Scientist: The target is a C-type lectin domain-containing protein from Pterygota.

Target sequence: MHPGVGYYKYHSKKLSFDAANKKCAEEGGHLAIINSEAEHQIVRSLLKNDSAYLGFHDRIKEGEFITIFGEPLAATGFTGWVKGQPDNSGGKEHCGSYYPKYGLNDMACEKEMPFICEYDLSWSE

Starting minibinder: DNNDIEIFIITVYDEKTGLSLTAIVIIIGVNTFYVIILPDGETIKFKSFEEAEKYFMKVLKKYFKNKEYRKIFKKFLKIMKKQIKKILKKRKQ

This is the structural model for those sequences.
């Protein structure tokens, strides 16, 4: 892990949560996980008046949001939900998005949305 | 898709000082735009990848003395260049 340098890619093409994460993975990354103020500001500048999938969901246990790597979302420090969210209404499958004007939001995972990939370097690549 | 927008971002950030330096490449269709956001928030546009890269490296060396920032930036830049080539090749077919 090389802190202090990040590589991100915004995709305007709308895909479901799983298709978006698969696309990131095909490129050697994953749906973005924001765990610093610097990363938060980058995502805000990218999205201004739009929204995008990020790498969090509550698909394992409703109401318990985790990253796509299984860590509690709260542990990332990036926890500013849209007013009144998460409300856990509807089905089991809620996937996470970010809407800079309003905050974090949960939605049906099959909804097609723009998405942000994050790319990490392993020590081997 | 030829009408998709991709925005590529590499940012260097020093948590102690709060300084950041950001390189942005925007692809809209077959058109590519190069932008750097300086530590003071000033935005500079460039006509080519090479000019932007050269300028970014100059500023990086000036404000971010740890050589690890340069090493990591260059690794991400290599990946980004490959991704940009692939996208543009597909869109020009």
């Amino acid at each position: 892990m090389h802190p202090g340098v990040g590589y991100y890619k915004y995709h305007s093409k709308k895909l479901s949560f799983d298709a978006a994460n698969k696309k990131c993975a095909e490129e050697g990354g994953h749906l973005a996980i924001i765990n610093s103020e610097a990363e938060h500001q980058i995502v805000r500048s990218l999205l201004k008046n739009d929204s995008a999938y990020l790498g969090f969901h509550d698909r394992i246990k409703e109401g318990e949001f985790i990253t796509i790597f299984g860590e509690p979302l709260a542990a990332t420090g990036f926890t500013g939900w849209v007013k009144g969210q998460p409300d856990n209404s509807g089905g089991k499958e809620h996937c996470g998005s970010y809407y800079p004007k309003y905050g974090l939001n949960d939605m049906a995972c099959e909804k097609e949305m723009p998405f942000i990939c994050e790319y990490d370097l392993s020590w081997s690549e | 898709d030829n009408n998709d927008i991709e925005i590529f971002i590499i940012t260097v950030y020093d948590e102690k000082t709060g300084l950041s330096l950001t390189a942005i490449v925007i692809i809209i269709g077959v058109n590519t735009f190069y932008v750097i956001i300086l530590p003071d928030g000033e935005t500079i546009k460039f006509k080519s990848f090479e000019e932007a890269e050269k300028y970014f490296m100059k500023v990086l060396k000036k404000y971010f003395k740890n050589k690890e920032y340069r090493k990591i930036f260059k690794k991400f830049l290599k990946i980004m260049k490959k991704q940009i080539k692939k996208i543009l090749k597909k869109r020009k077919q």

All structures and binding changes here are computed predictions, not measurements.

True or false: I9V+K75E+Q83N is predicted to outperform the starting design.

Colleague: False, it would underperform, so the start remains the parent, our best design so far. In the binder's first strand, Val9 keeps the backbone pairing with target Tyr8 and the contact with Leu46, but no longer reaches Ile42. On its second helix, Glu75 still meets target Leu121, while the shorter Asn83 loses the hydrogen bond to target Tyr7. Either loss could matter.

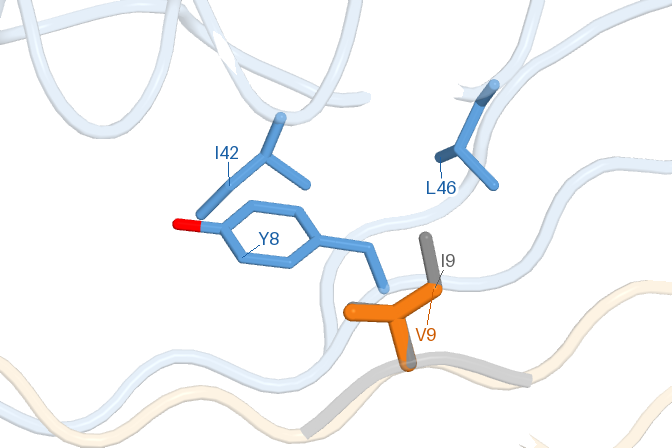
Binder swap I9V near target Tyr8, Ile42 and Leu46, with the old side chain gray, the new one orange and target residues blue. Throughout, dashed lines are the polar contacts of just the one model drawn; a bond that most other predictions lack is treated as absent in the text.

Scientist: Is I5E+I10F predicted to bind less or more avidly than the parent?

Colleague: Far less avidly. Glu5 preserves the backbone hydrogen bonds to target Ser12. The bulkier Phe10, however, leaves target Tyr7 for Val5 and Leu121, while binder Phe8 loses Tyr7, and binder Val12 and Phe76 lose Val5. The ring may crowd a well-fitted patch, though this round cannot separate the swaps.

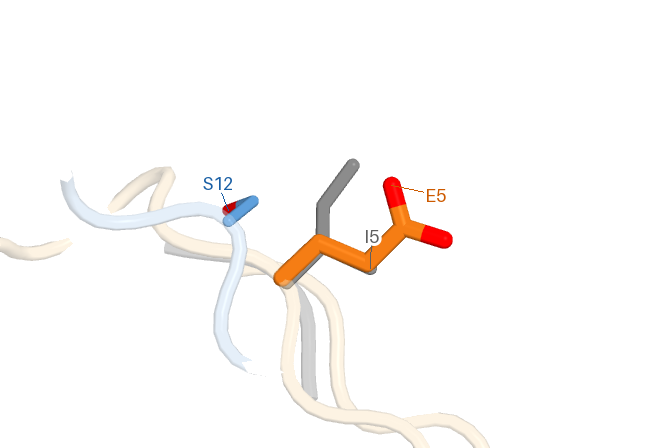
I5E beside target Ser12.

Scientist: Does E6S+F73V reduce predicted binding?

Colleague: Yes, it reduces it. Binder Glu6 lies against target Lys9, a favorable match of charges, whereas Ser6 only grazes Tyr10. Helix position 73 hardly reaches target Val5 with either residue, but shrinking it might loosen the binder's core. Binder Val12 also loses its contact with Val5.

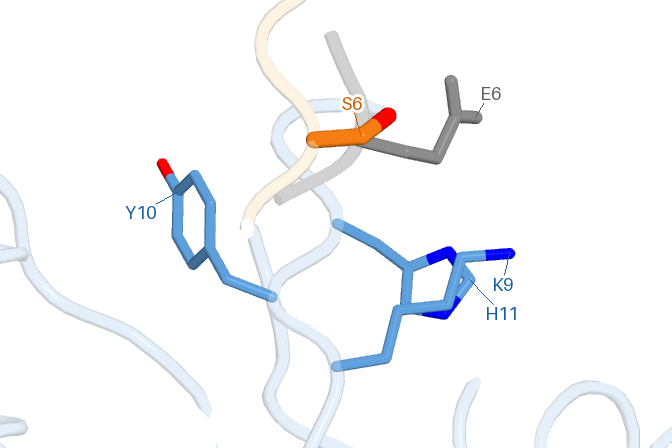
E6S with target Lys9, Tyr10 and His11.

Scientist: True or false: Y69T+I79R would beat the parent in the model.

Colleague: False, the two would roughly tie, and the parent stays. Both swaps are on the binder's second helix. Position 69 trades target Gly4 and Val5 for Pro3, and the long Arg79 leaves target Tyr7 for Trp123 and Ser124. The new contacts seem to offset the old.

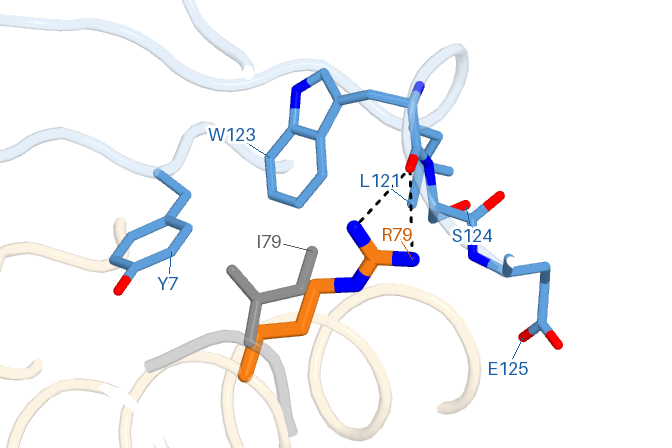
I79R among target Tyr7, Leu121, Trp123 and Ser124.

Scientist: Would D4K+I5M bind less or more avidly, by prediction?

Colleague: Less avidly. In the binder's opening loop, Asp4 rests against target Lys13. Lys4 loses that contact and merely brushes Ser12, plausibly because like charges repel. Met5 keeps the backbone bonds to target Ser12 and adds contact with Tyr10, yet the pair falls short.

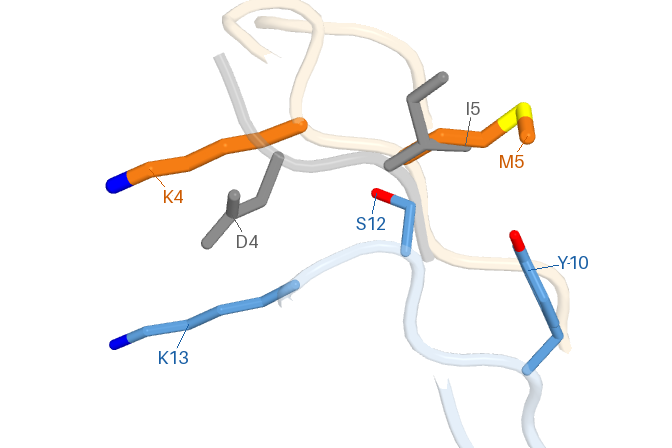
I5M and D4K near target Tyr10, Ser12 and Lys13.

Scientist: Does T11Q+Y69L reduce computed binding?

Colleague: No, it holds about level, so the parent is unchanged. On the binder's strand, Gln11 does what threonine does, pairing with the backbone of target Gly6 and touching Ile42. Leu69 keeps target Gly4 and exchanges Val5 for Pro3. Position 69 apparently can do without its ring.

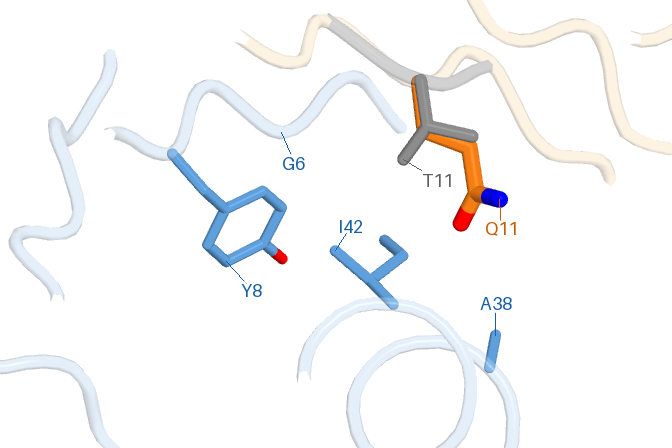
T11Q with target Gly6, Tyr8, Ala38 and Ile42.

Scientist: True or false: D4Y+I5K is expected to outperform the parent.

Colleague: True, and it becomes the new parent. Binder Tyr4 meets target Lys13 as aspartate does, and Lys5 retains the backbone bonds to target Ser12. An aromatic ring can lie favorably along a lysine, and lysine may suit an exposed strand end better than isoleucine. But the contact partners are unchanged, so they don't explain the gain or credit either swap.

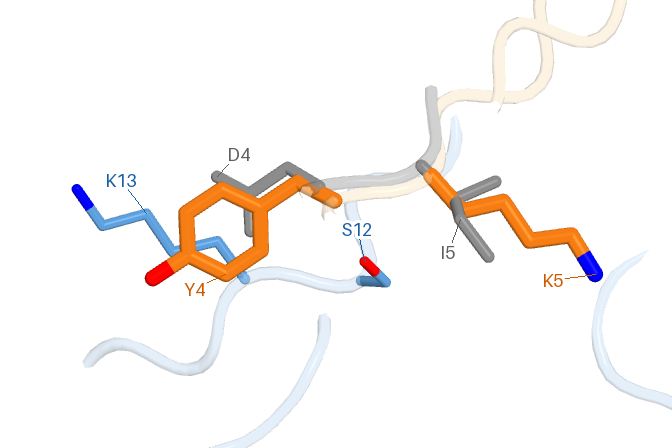
I5K and D4Y beside target Ser12 and Lys13.

Scientist: Does the model have I72F+F76M+Q83M binding less or more avidly?

Colleague: Far less avidly, and it cannot place the binder with confidence. In the parent's helix, Ile72 touches target Val5, Gln83 hydrogen-bonds to Tyr7, and Phe76 spans Val5, Gly6, Tyr7, Tyr119, Asp120 and Leu121. Removing that central ring is a plausible cause, but so are crowding at 72 and losing the polar group at 83.

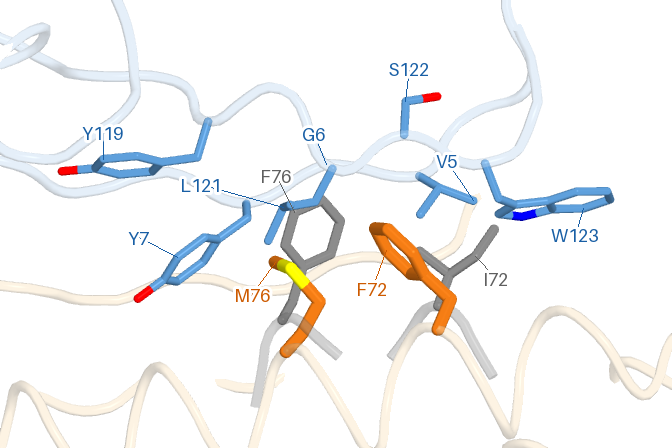
F76M and I72F near target Val5, Gly6, Tyr7, Tyr119 and Leu121.

Scientist: Does Y69E+M80A weaken predicted binding?

Colleague: Yes, sharply. Binder Tyr69 touches target Gly4 and Met80 touches target Tyr7, while neither replacement keeps a lasting contact. Binder Gln83 also stops resting against Tyr7, and Phe76 loses Gly6. Alanine probably leaves a gap, and an acid may be unwelcome at 69, where threonine and leucine seem tolerated.

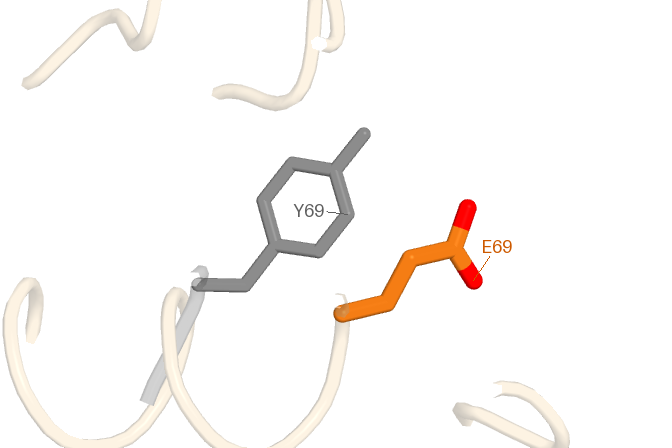
Y69E, with the old binder overlaid on the new pose and no target residue near enough to draw.

Scientist: True or false: I9A+T11Y+Y13I would outperform the parent in predicted binding.

Colleague: True, and all three swaps pass into the new parent. Each keeps its backbone pairing. Binder Tyr11 retains target Ile42, spreads over Val5, Gly6, Tyr8 and Glu39, and hydrogen-bonds to Glu39. Ile13 adds hydrophobic contact with target Ala38 and Ile42, and little Ala9 still reaches Leu46. The strand seems to fit the target's helix better, with its smaller neighbors perhaps making room for Tyr11, though no swap is isolated.

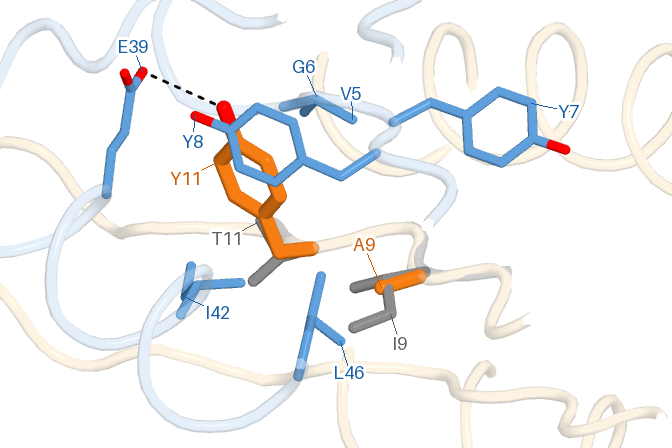
T11Y and I9A with target Val5, Gly6, Tyr8, Glu39, Ile42 and Leu46.

Scientist: Is I7S+I24L+I79K expected to bind less or more avidly?

Colleague: Less avidly. Binder Ile7 nestles against target Tyr10 and Leu46, and Ser7 keeps only Tyr10. Leu24, on the binder's second strand, moves closer to Leu46, while Lys79 only skims target Tyr7. The binder's helix also loses contacts with target Tyr119 and Leu121. A new salt bridge from binder Glu6 to target Lys9 doesn't make up the difference.

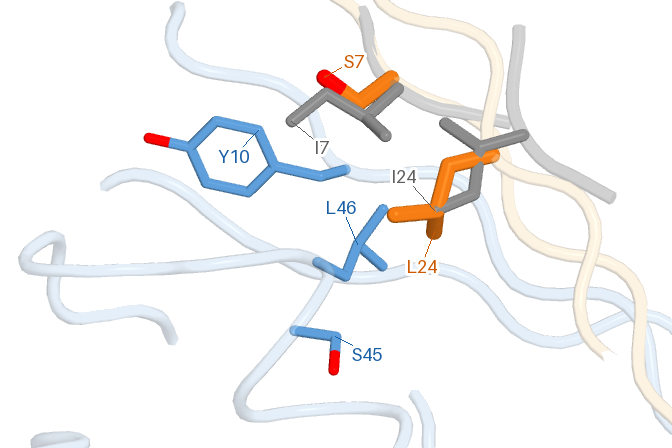
I7S and I24L near target Tyr10, Ser45 and Leu46.

Scientist: Does I7S+V12I+I79K reduce binding in the model?

Colleague: Yes, greatly. Here binder Ser7 touches both target Tyr10 and Leu46, and Ile12 meets target Val5 just as valine does. But Lys79 makes no stable contact, and binder Ile72, Lys75 and Phe76 lose target Val5, Leu121 and Tyr119, respectively. The helix appears less well seated, despite a new salt bridge between binder Lys5 and target Asp50.

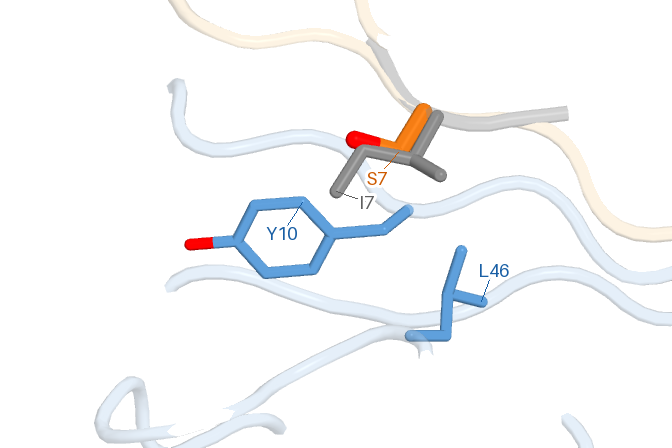
I7S beside target Tyr10 and Leu46.

Scientist: True or false: I24L+I79K is predicted to surpass the parent.

Colleague: False, they would about tie, and we keep the parent. Binder Leu24, like isoleucine, only grazes target Leu46. Lys79 turns a marginal position into contacts with target Tyr7 and Tyr119 and a hydrogen bond to the Glu27 backbone, for no net gain. This design differs from the weaker I7S+I24L+I79K only at position 7, which implicates the serine.

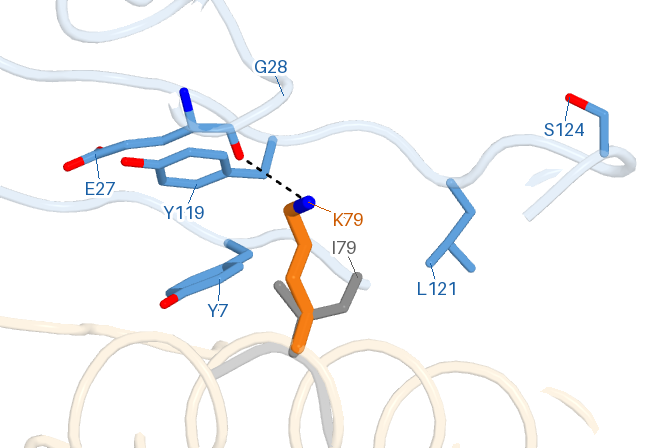
I79K with target Tyr7, Glu27, Tyr119 and Leu121.

Scientist: Would I7S+I79K bind less or more avidly, as computed?

Colleague: Less avidly. Binder Ser7 still meets target Tyr10 and Leu46, but a small polar side chain presumably covers them less well than isoleucine. Lys79 has no settled partner, and the helix again loses contacts with target Val5 and Leu121. The drop is steeper with V12I added, which suggests that even a slightly larger residue fits poorly at binder position 12.

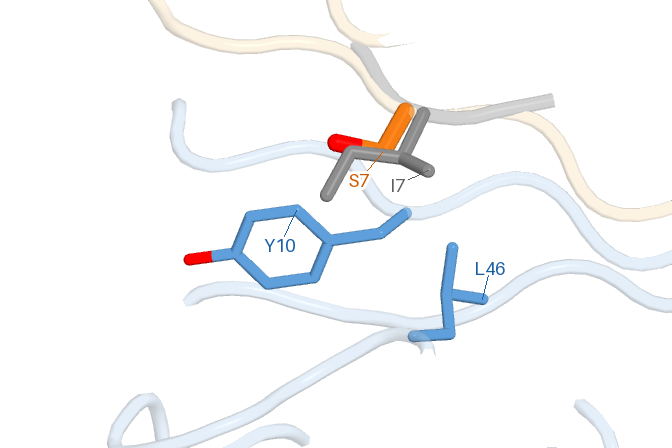
I7S against target Tyr10 and Leu46.

Scientist: Does Y4F+Y69D lower predicted binding?

Colleague: Yes, by a lot, and the binder adopts a different pose. Its position 4 moves from target Lys13 to Lys9, and position 69 from target Val5 to Met1. Both designs with an acid at 69 fare badly, so that charge is suspect, but each carries another swap. The lost hydroxyl at 4 could matter too.

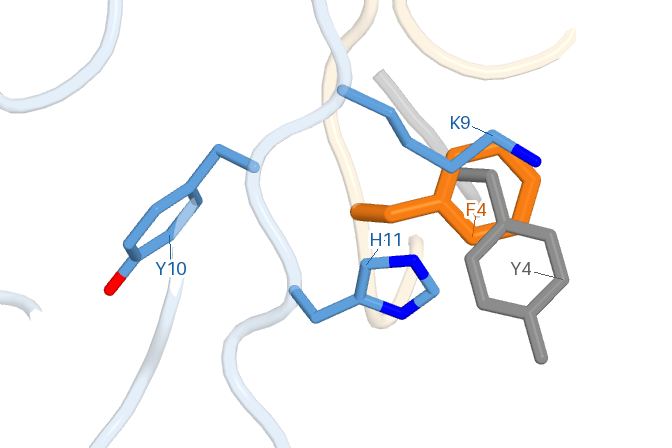
Y4F near target Lys9, Tyr10 and His11, with the old binder overlaid on the new pose.

Scientist: True or false: Y11H+I13V+M80I would outdo the parent in the predictions.

Colleague: False, it would fall far behind. Backbone pairing survives, but the side chain of binder His11 reaches only target Ile42, giving up tyrosine's broad coverage and its bond to Glu39. Val13 loses target Ala38 and Ile42. Ile80 still meets target Tyr7, though binder Ile10 and Gln83 no longer rest against it. The smaller strand residues probably leave the target's helix poorly covered.

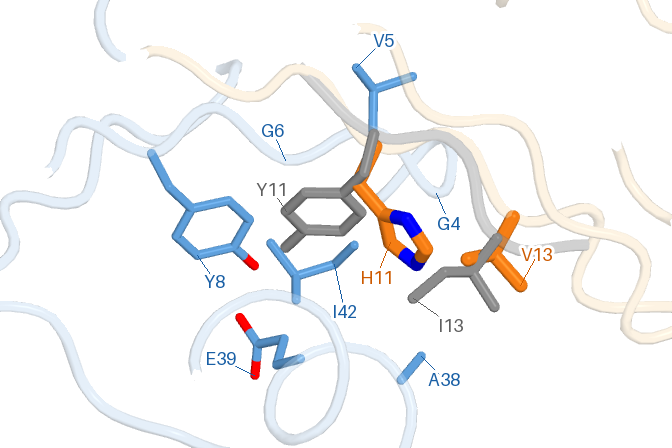
Y11H and I13V with target Gly6, Tyr8, Ala38, Glu39 and Ile42.

Scientist: Is E6S+E15G modelled as binding less or more avidly?

Colleague: Far less avidly, and the contacts hardly explain it. Binder Glu6 only brushes target Lys9, Tyr10 and His11, and loop residue Glu15 only brushes Pro3 and Gly4. Their replacements are similarly marginal. Losing the charge near Lys9 or making the loop floppier might be responsible. E6S appears in two weakened designs, but never alone.

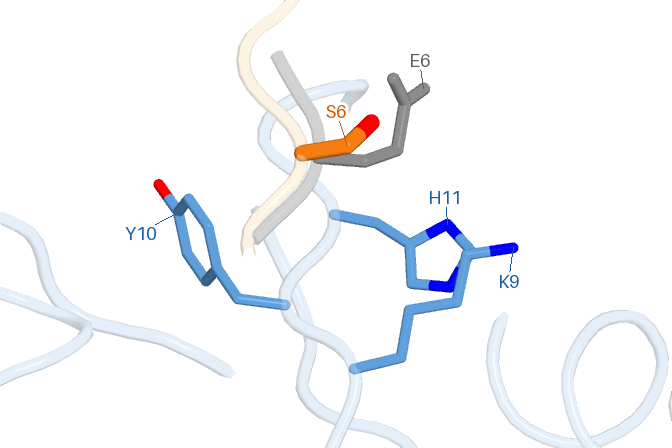
E6S near target Lys9, Tyr10 and His11.

Scientist: Which design comes out best overall?

Colleague: The one carrying D4Y+I5K+I9A+T11Y+Y13I. It is predicted to bind better than the start, with a confidently modelled interface.

Its sequence: DNNYKEIFAIYVIDEKTGLSLTAIVIIIGVNTFYVIILPDGETIKFKSFEEAEKYFMKVLKKYFKNKEYRKIFKKFLKIMKKQIKKILKKRKQ

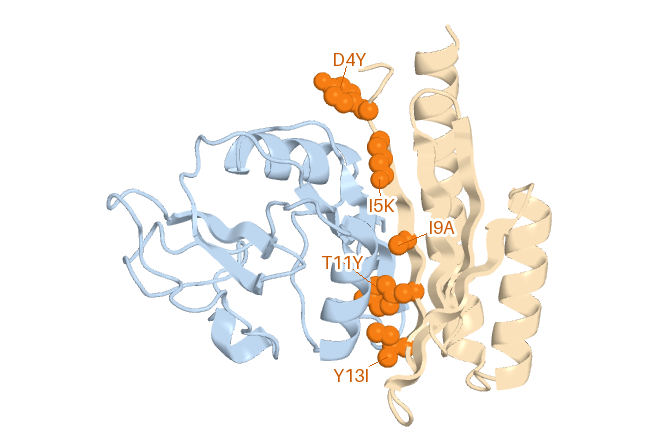
The final complex, with the target pale blue, the binder pale orange and side chains changed from the start as orange spheres.

Scientist: What does this target want from a binder?

Colleague: The predictions favor a strand whose positions 5, 7, 9, 11 and 13 pair with the target's backbone from Ser12 back to Gly4. Toward the target's helix, they favor hydrophobic Ile7 against Leu46, a small residue at 9, a large hydrogen-bonding ring like Tyr11 reaching Glu39, and Ile13 on Ala38 and Ile42. Binder Tyr4 with Lys5 suits the end near target Lys13.

On the strand's other face, they favor binder Phe8, Ile10 and Val12 over target Tyr7 and Val5. The binder's helix completes that patch, with aromatic Phe76 at its center, hydrophobic Ile72 and Met80 on either side, and Gln83 long enough to hydrogen-bond to target Tyr7. Binder positions 24 and 79 seem more forgiving.

The predictions disfavor serine at binder position 7 and extra bulk at 12. On evidence from combined swaps only, they also argue against lysine at 4, a ring at 10, an acid at 69, trimming Glu6, Tyr11 or Ile13, and disturbing the helix face around Phe76.